# Mutating a nanobody against a Corynebacterium flavodoxin domain-containing protein

Target, the flavodoxin domain-containing protein: MSDYIVAFESAYGSTKQYAESLAQRLGVDALNFEQACAELAANPTAAIVVLSFVHGPSHPGAKFITDTDLSGHRVALCTVGMTLDDVVQKKDGAARSLGNKADDVTRFYLPGRLNYSELSTAHRTTMWTIVNMLKAKPLKNDNDKMMINTFDTDVDRVDESRLDAVEEWARGL

Starting nanobody, numbered sequentially: QVQLQESGGGLVQAGGSLRLSCAASGNIEDLEFMGWYRQAPGKEREFVAAITTDGITSYADSVKGRFTISRDNAKNTVYLQMNSLKPEDTAVYYCASLLEGYWGQGTQVTVSS

In silico complex, binder last:
């Protein structure tokens, strides 16, 4: 019986890297969402950390949380992405995706890695659209410039020290 | 929390026009990139059009010159004006916030020949 569940959606390598590193710290395996559902049934009081990469209009981790009965579990959502921290703190897009569950879910943001070859067709189209619209803006903020300058390149902003706060939360510290 | 609700779909003859609306339950000014996607039966969902809060637009090549996206931030609404409609435009049309991942339930557009 495990005190912890680490669940991730594996569209990109940085989400898997964070999930496996956190799982290793907590002494568990990193699970996909199907495996996590089975583990939730076996461990009705475990703390669960859900990790997913967000690049576009979809938030798979938030959808998992809203679609799953997590009654009795402490829940955290780690959003992995390329948005700068100060923008994330001002907008809290994950809270919007969680809807009425947002007050019951602790949220973390982890800077990710984006490789062009890892994008799905839908994500590529969405990113291309956003970048072209950003290029047309007369006034660009730092996040806009970062997104333009890193488009179609591999960018690795992974910072495993950001898992320290997630581990502390999971352990109840 | 933002809910998106589309309206304005229906049946129209080729060459006709329709105007879709997307009403948001929250302040749309916080949603910089709003857009429309569509999904025809048996096909993947595809991008149609997007617009920023400042009015900068982007269109799929298949709809350029025929469709116009606009937004009214005071009314928390996004519009898609669809002119010169073709049978190939038949699909369920979805409103979306491109970065935040909010989606509407969709509205059916059927273009008969």
């Amino acid at each position: 019986m495990s005190d912890y569940i680490v669940a991730f959606e594996s569209a990109y390598g940085s989400t898997k890297q964070y999930a496996e590193s956190l799982a290793q710290r907590l002494g568990v395996d990193a699970l996909n969402f199907e495996q996590a559902c089975a583990e939730l049934a076996a461990n009705p009081t475990a703390a669960i950390v859900v990790l997913s990469f967000v690049h576009g209009p979809s938030h798979p981790g938030a959808k998992f949380i809203t679609d799953t009965d997590l009654s009795g579990h402490r829940v955290a959502l780690c959003t992995v992405g390329m948005t700068l921290d100060d923008v994330v703190q001002k907008k809290d897009g994950a809270a919007r995706s969680l809807g009425n569950k947002a007050d019951d879910v602790t949220r973390f943001y982890l800077p990710g890695r984006l490789n062009y070859s890892e994008l799905s067709t839908a994500h590529r189209t969405t990113m291309w659209t956003i970048v072209n619209m950003l290029k047309a803006k007369p006034l660009k903020n730092d996040n806009d410039k970062m997104m333009i300058n890193t488009f179609d390149t591999d960018v690795d902003r992974v910072d495993e020290s950001r898992l320290d706060a997630v581990e502390e939360w999971a352990r109840g510290l | 929390q933002v809910q998106l609700q589309e309206s304005g779909g229906g049946l129209v003859q080729a060459g006709g026009s329709l105007r879709l609306s997307c009403a948001a339950s929250g302040n749309i000014e916080d949603l910089e990139f709003m857009g429309w996607y569509r999904q025809a039966p048996g096909k993947e969902r595809e991008f149609v059009a997007a617009i920023t809060t400042d009015g900068i637009t982007s269109y799929a090549d298949s709809v350029k010159g025929r469709f116009t996206i606009s937004r009214d931030n005071a009314k928390n609404t996004v519009y898609l004006q669809m002119n010169s409609l073709k049978p190939e435009d038949t699909a369920v049309y979805y409103c979306a916030s491109l970065l935040e991942g909010y989606w509407g339930q969709g509205t059916q557009v059927t273009v008969s020949s």

All structures and binding effects described here were computed, not measured.

## Step 1: D30Y, E32R and Y102L

Binding to the target was predicted to fall after D30Y, E32R and Y102L. These mutations replaced two acidic residues in the binder's CDR1 and an aromatic one in CDR3. Neither the starting design nor the variant could be placed reliably on the target, so contacts offered no explanation. The starting design was retained.

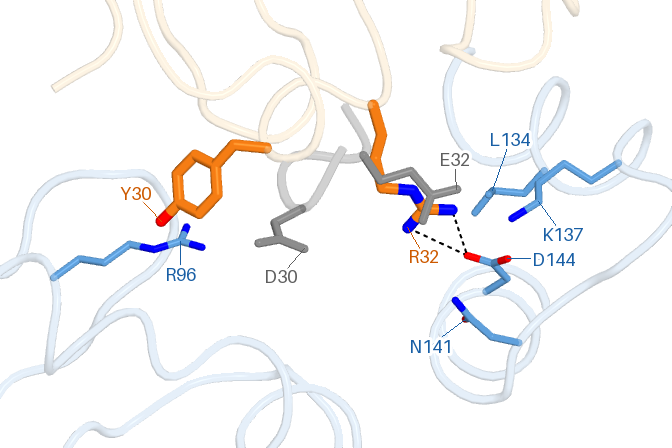
E32R and D30Y are shown with old side chains in gray, new ones in orange, and target residues, including Arg96, Lys137 and Asp144, in blue. The close-ups each come from a single predicted structure, whose polar contacts are dashed; the text counts only contacts that most of the models share.

## Step 2: S58A and E100D

S58A and E100D together left predicted binding essentially where it was. The first removed a hydroxyl from CDR2, and the second shortened an acidic side chain in CDR3. The binder's position remained uncertain, and neither mutation was kept.

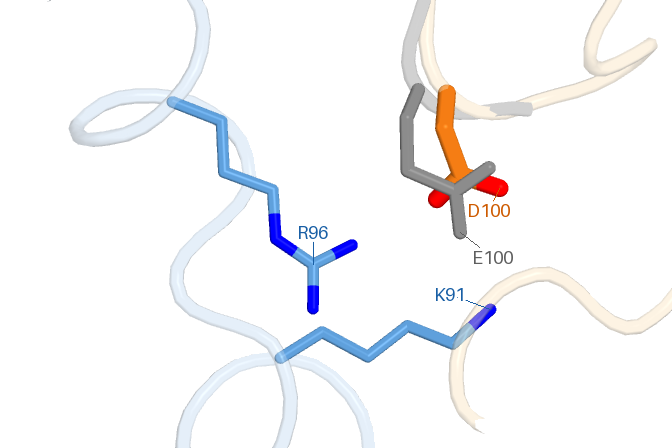
E100D is shown with target Lys91 and Arg96.

## Step 3: E29A and T52D

The variant carrying E29A and T52D was predicted to bind better, and became the best design so far. A credible complex now emerged, although Ala29 in CDR1 made no consistent contact and Asp52 in CDR2 only grazed target Met133. These contacts did not explain the gain, though removing the charge at position 29 may have helped.

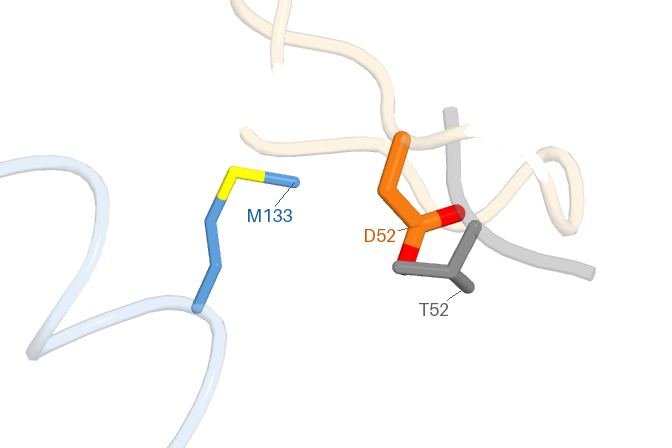
T52D is shown with target Met133.

## Step 4: D30K, L98F and G101F

D30K, L98F and G101F rendered the binder less potent in the prediction, with no dependable placement, and were discarded. In CDR1, Asp30 had formed a salt bridge with target Arg96, which a lysine would be expected to repel. In CDR3, Leu98 had rested against target Thr126, Thr129 and Ile130, while Gly101 had skimmed target His123. Two phenylalanines may have crowded that helix.

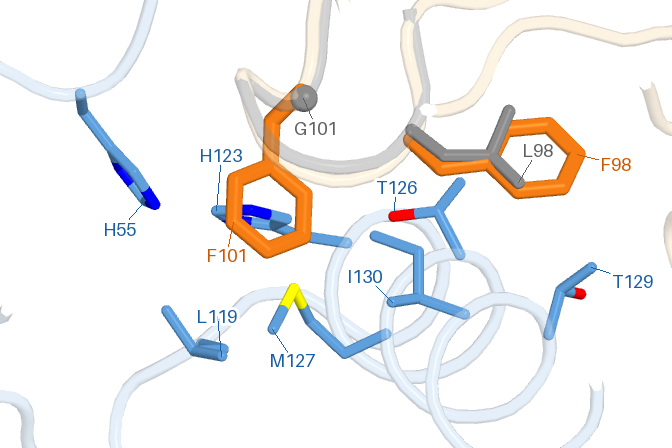
L98F and G101F are overlaid on the earlier design's pose, with target His123, Thr126, Thr129 and Ile130.

## Step 5: E100P and G101E

Predicted binding declined after E100P and G101E in CDR3, so the step 3 design stood. Binder Glu100 had lain along the target loop formed by His55, Gly56 and Pro57, whereas the variant had no well-defined position. Introducing a rigid proline while removing a flexible glycine may have distorted CDR3.

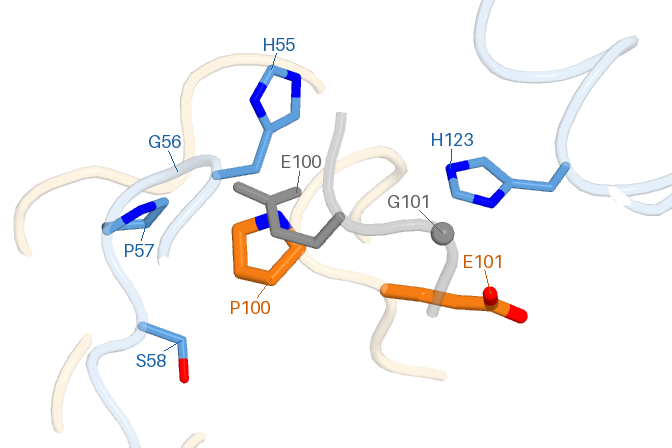
E100P and G101E are shown with target His55, Gly56, Pro57 and His123.

## Step 6: S58A, L99I and E100D

S58A, L99I and E100D pushed predicted binding downward and were dropped. Binder Ser58 had contacted target Met133, and Leu99 had nestled among target His55, Met127 and Ile130. The variant could not be placed reliably. Isoleucine branches closer to the backbone than leucine, and Asp100 has less reach than glutamate, so either could have spoiled the fit. S58A and E100D had seemed neutral in step 2, but that design had no defined interface to disturb.

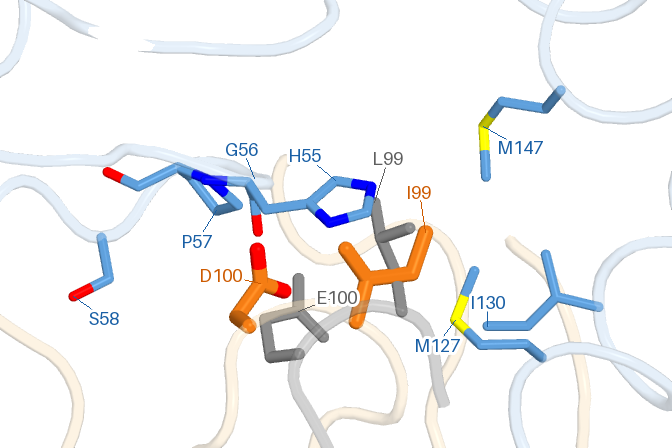
L99I and E100D are shown with target His55, Pro57, Met127 and Ile130.

## Step 7: A29Y and I56W

The variant with A29Y and I56W was predicted to bind far better, and became the best design so far. Where Ala29 had made no lasting contact, Tyr29 lay against target Val54, Pro57, His59, Thr79, Gly93 and Ala94, with its backbone hydrogen-bonded to target Pro57 and Ser97.

In CDR2, Ile56 had only brushed target Met133. Trp56 hydrogen-bonded to that residue's backbone and spread across Met133, Ala136, Lys137 and Pro138. Both aromatic side chains probably buried surface that the smaller residues could not reach, outweighing the loss of the salt bridge between binder Asp30 and target Arg96.

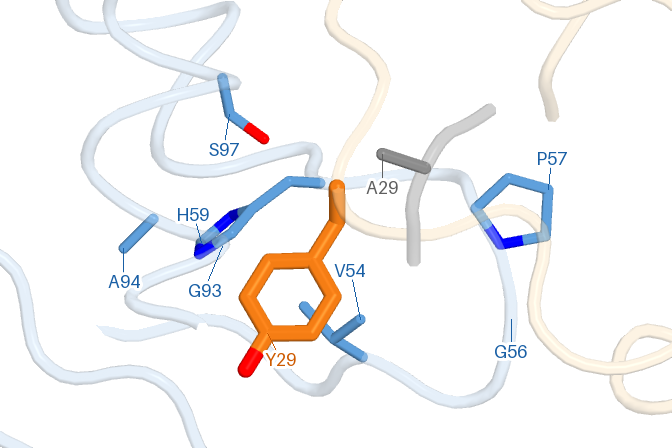
A29Y is shown with the old binder overlaid on the new pose, beside target Val54, Pro57, His59, Gly93 and Ala94.

## Step 8: Y29G, S58T and L98I

Y29G, S58T and L98I made the binder far less potent in the prediction and were not kept. No trustworthy complex remained. Glycine removed the entire Tyr29 side chain, the likeliest cause. However, the other mutations added branching near the backbone where binder Ser58 had met target Met133 and Leu98 had met target Thr126 and Ile130.

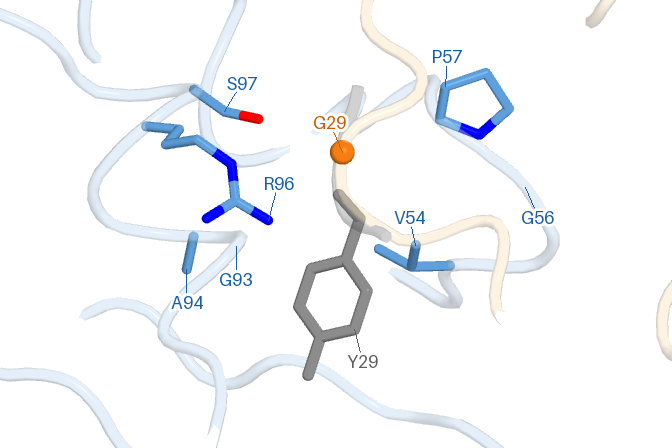
Y29G is shown with target Val54, Pro57, Gly93 and Ala94.

## Step 9: W56I and E100Y

Predicted binding dropped sharply after W56I and E100Y, leaving the step 7 design in place. The variant had no settled position. Returning to Ile56 removed the ring that had covered the end of the target's Met133 helix. Tyr100 replaced a glutamate that had hydrogen-bonded to both the backbone and side chain of target Ser58. Either loss could have mattered.

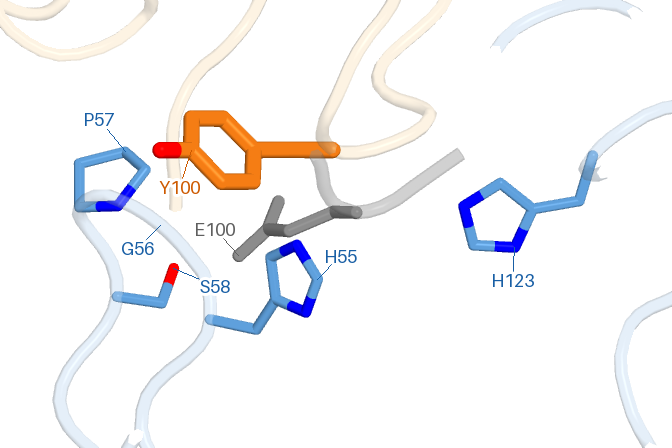
E100Y is shown with target Gly56, Pro57 and Ser58.

## Step 10: I28N and W56V

I28N and W56V drove predicted binding far downward and were rejected. In CDR1, Asn28 retained the backbone hydrogen bond to target Ser97 and added bonds to the backbones of target Pro57 and His59. Val56, however, only grazed target Met133, forfeiting the tryptophan's hydrogen bond and broad coverage. Extra polar contacts apparently could not make up for that ring.

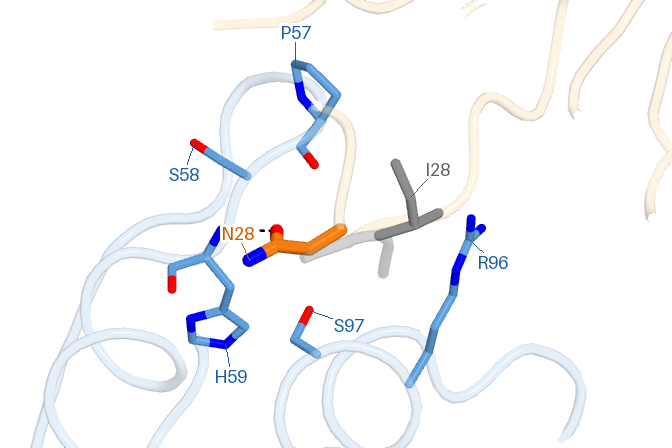
I28N is shown with target Pro57, His59 and Ser97.

## Step 11: Y29W, L31R and I51M

The variant combining Y29W, L31R and I51M was predicted to bind worse and was set aside. Trp29 held none of the tyrosine's contacts consistently, suggesting that it was too bulky for the site. Arg31 kept the leucine's contact with target Pro57 but brought a positive charge close to target Arg96. In CDR2, Met51 remained as marginal to target Met133 as isoleucine had been.

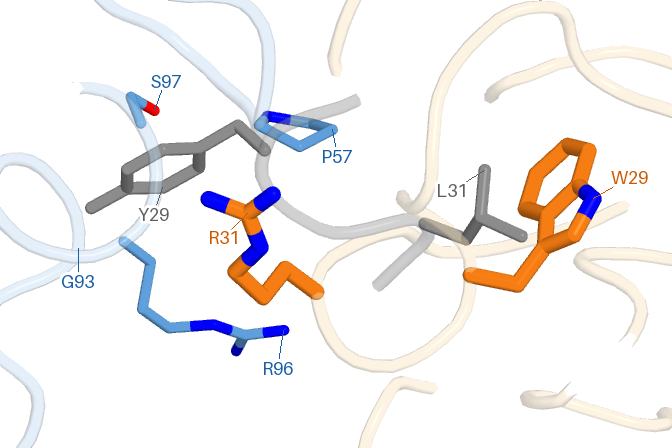
Y29W and L31R are shown with the old binder overlaid on the new pose, beside target Pro57, Gly93 and Arg96.

## Step 12: L31V and A50G

L31V and A50G rendered the binder much less potent in the prediction, and neither was carried forward. Val31 still met target Pro57 and also reached Gly56, but Gly50 in CDR2 lost most of the alanine's contact with target Met133. Binder Asn27 also lost its hold on target Lys63 and Thr66. These modest changes did not fully explain so large a decline.

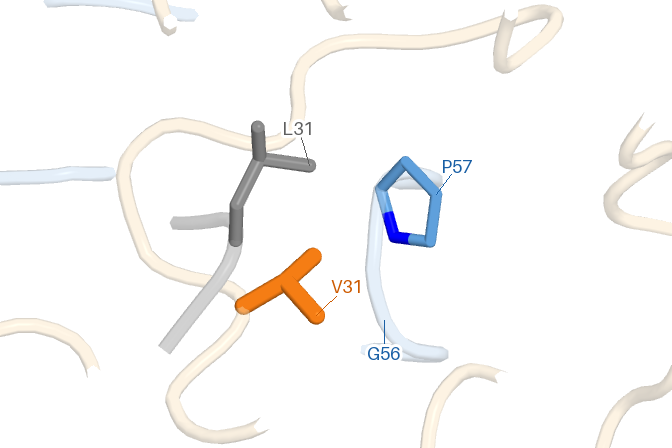
L31V is shown with target Gly56 and Pro57.

## Step 13: L31F and E32A

Predicted binding was about the same after L31F and E32A, so the step 7 design remained the best design so far. Phe31 only skimmed target Pro57 and Arg96, while Ala32 lost the glutamate's faint contacts with target Thr83 and Asn143. Glu32 had probably contributed little, although opposing effects of the two mutations could not be excluded.

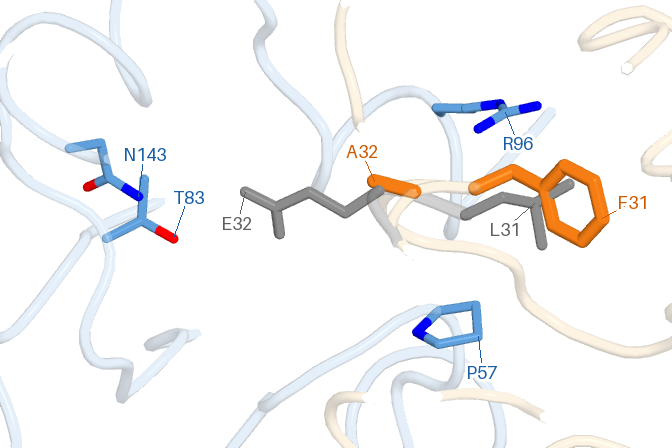
L31F and E32A are shown with target Pro57, Thr83, Arg96 and Asn143.

## Step 14: Y29E, F33Y and L99I

Y29E, F33Y and L99I pushed predicted binding steeply downward and were discarded. Of the tyrosine's partners, Glu29 retained only target Gly93, and its charge probably suited this largely nonpolar site poorly. In CDR1, Tyr33 kept target Ile130, Met133 and Leu134 but lost Met147. Ile99 preserved its backbone hydrogen bonds, yet its side chain met only target Ile130. All three mutations thus reduced packing.

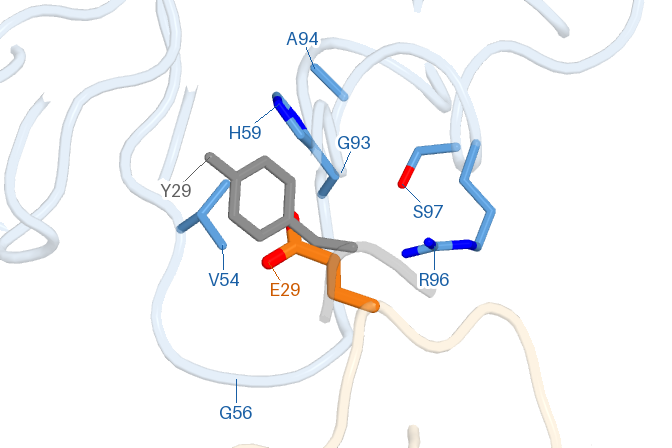
Y29E is shown with target Val54, His59, Gly93 and Ala94.

## Step 15: D30N, E32W and L99E

The variant bearing D30N, E32W and L99E was predicted to bind better, and became the best design so far. Asn30 traded the aspartate's salt bridge with target Lys91 for a hydrogen bond to the backbone of target Gly56. Trp32 settled against target Thr83, Val87 and Lys91, a surface the glutamate had hardly used.

Glu99 lost contact with target Met127 but still lay against His55, Gly56 and Ile130, keeping its backbone hydrogen bonds to target His55 and His123. The new tryptophan packing was a plausible source of the gain, but no variant isolated it.

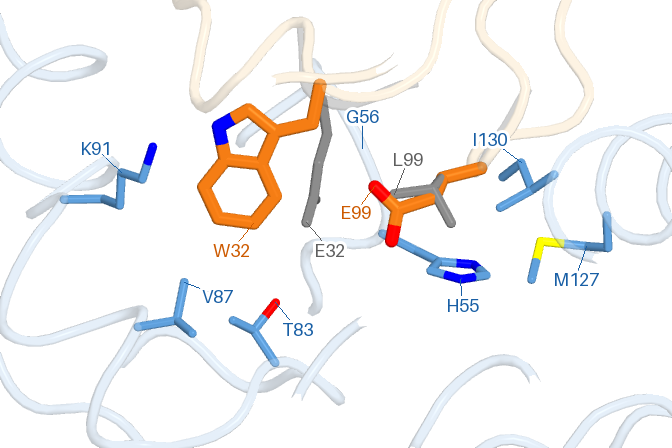
L99E and E32W are shown with target His55, Thr83, Val87, Lys91 and Ile130.

## Step 16: S97N and E100Q

S97N and E100Q in CDR3 lowered the binder's predicted potency and were not adopted. Asn97 contacted target Pro57 just as the serine had. Gln100 stayed on the same target loop but lost the hydrogen bonds to target Ser58. This suggested that the glutamate's carboxylate was a better partner there than a similarly sized amide.

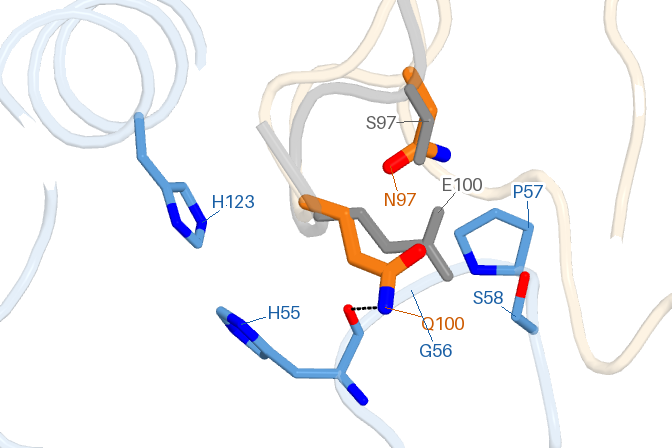
E100Q and S97N are shown with target His55, Pro57 and Ser58.

## Step 17: Y29R, I51E and E99G

Predicted binding fell steeply after Y29R, I51E and E99G, and the variant was rejected. Arg29 hydrogen-bonded to the backbone of target Gly56 but no longer reached target His59, Thr79 or Ala94. Gly99 kept its backbone hydrogen bonds while losing all packing. Glu51 still only grazed target Met133, and may have put a charge where the nanobody normally buries a nonpolar side chain.

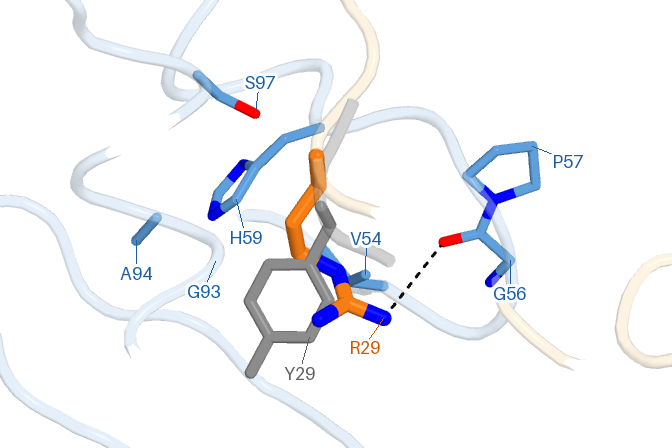
Y29R is shown with target Val54, Gly56, His59, Gly93 and Ala94.

## The resulting design

The best design overall came from step 15 and carried E29Y, D30N, E32W, T52D, I56W and L99E. It had a well-defined modelled interface and was predicted to bind far better than the starting nanobody.

Its sequence: QVQLQESGGGLVQAGGSLRLSCAASGNIYNLWFMGWYRQAPGKEREFVAAIDTDGWTSYADSVKGRFTISRDNAKNTVYLQMNSLKPEDTAVYYCASLEEGYWGQGTQVTVSS

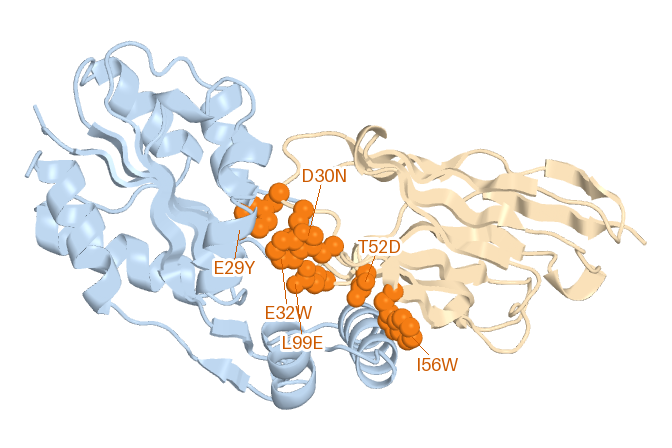
The whole complex is shown with the target in pale blue, the binder in pale orange, and side chains that differ from the start as orange spheres.

## What the predictions favored

The predictions favored aromatic side chains matched to separate target patches. Binder Tyr29 fitted among target Val54, His59, Thr79, Gly93 and Ala94, and Trp56 covered target Met133 and Ala136 to Pro138. Trp32 added packing near target Val87, while Phe33 met the hydrophobic patch of target Ile130, Met133, Leu134 and Met147.

In CDR3, they favored leucine at position 98 against the target's Thr126 helix, leucine or glutamate at 99 to span target His55 and Ile130, and glutamate at 100 to hydrogen-bond with target Ser58. In CDR2, Asp52 and Asp54 formed salt bridges with target Lys137, although both lay near the like charge of target Asp144.

Because mutations were always made in groups, individual effects remained inferences. The patterns to avoid were glycine, tryptophan or a charged residue in place of Tyr29, a smaller aliphatic residue in place of Trp56, positive charge near target Arg96, and the loss of packing at binder positions 50 and 99.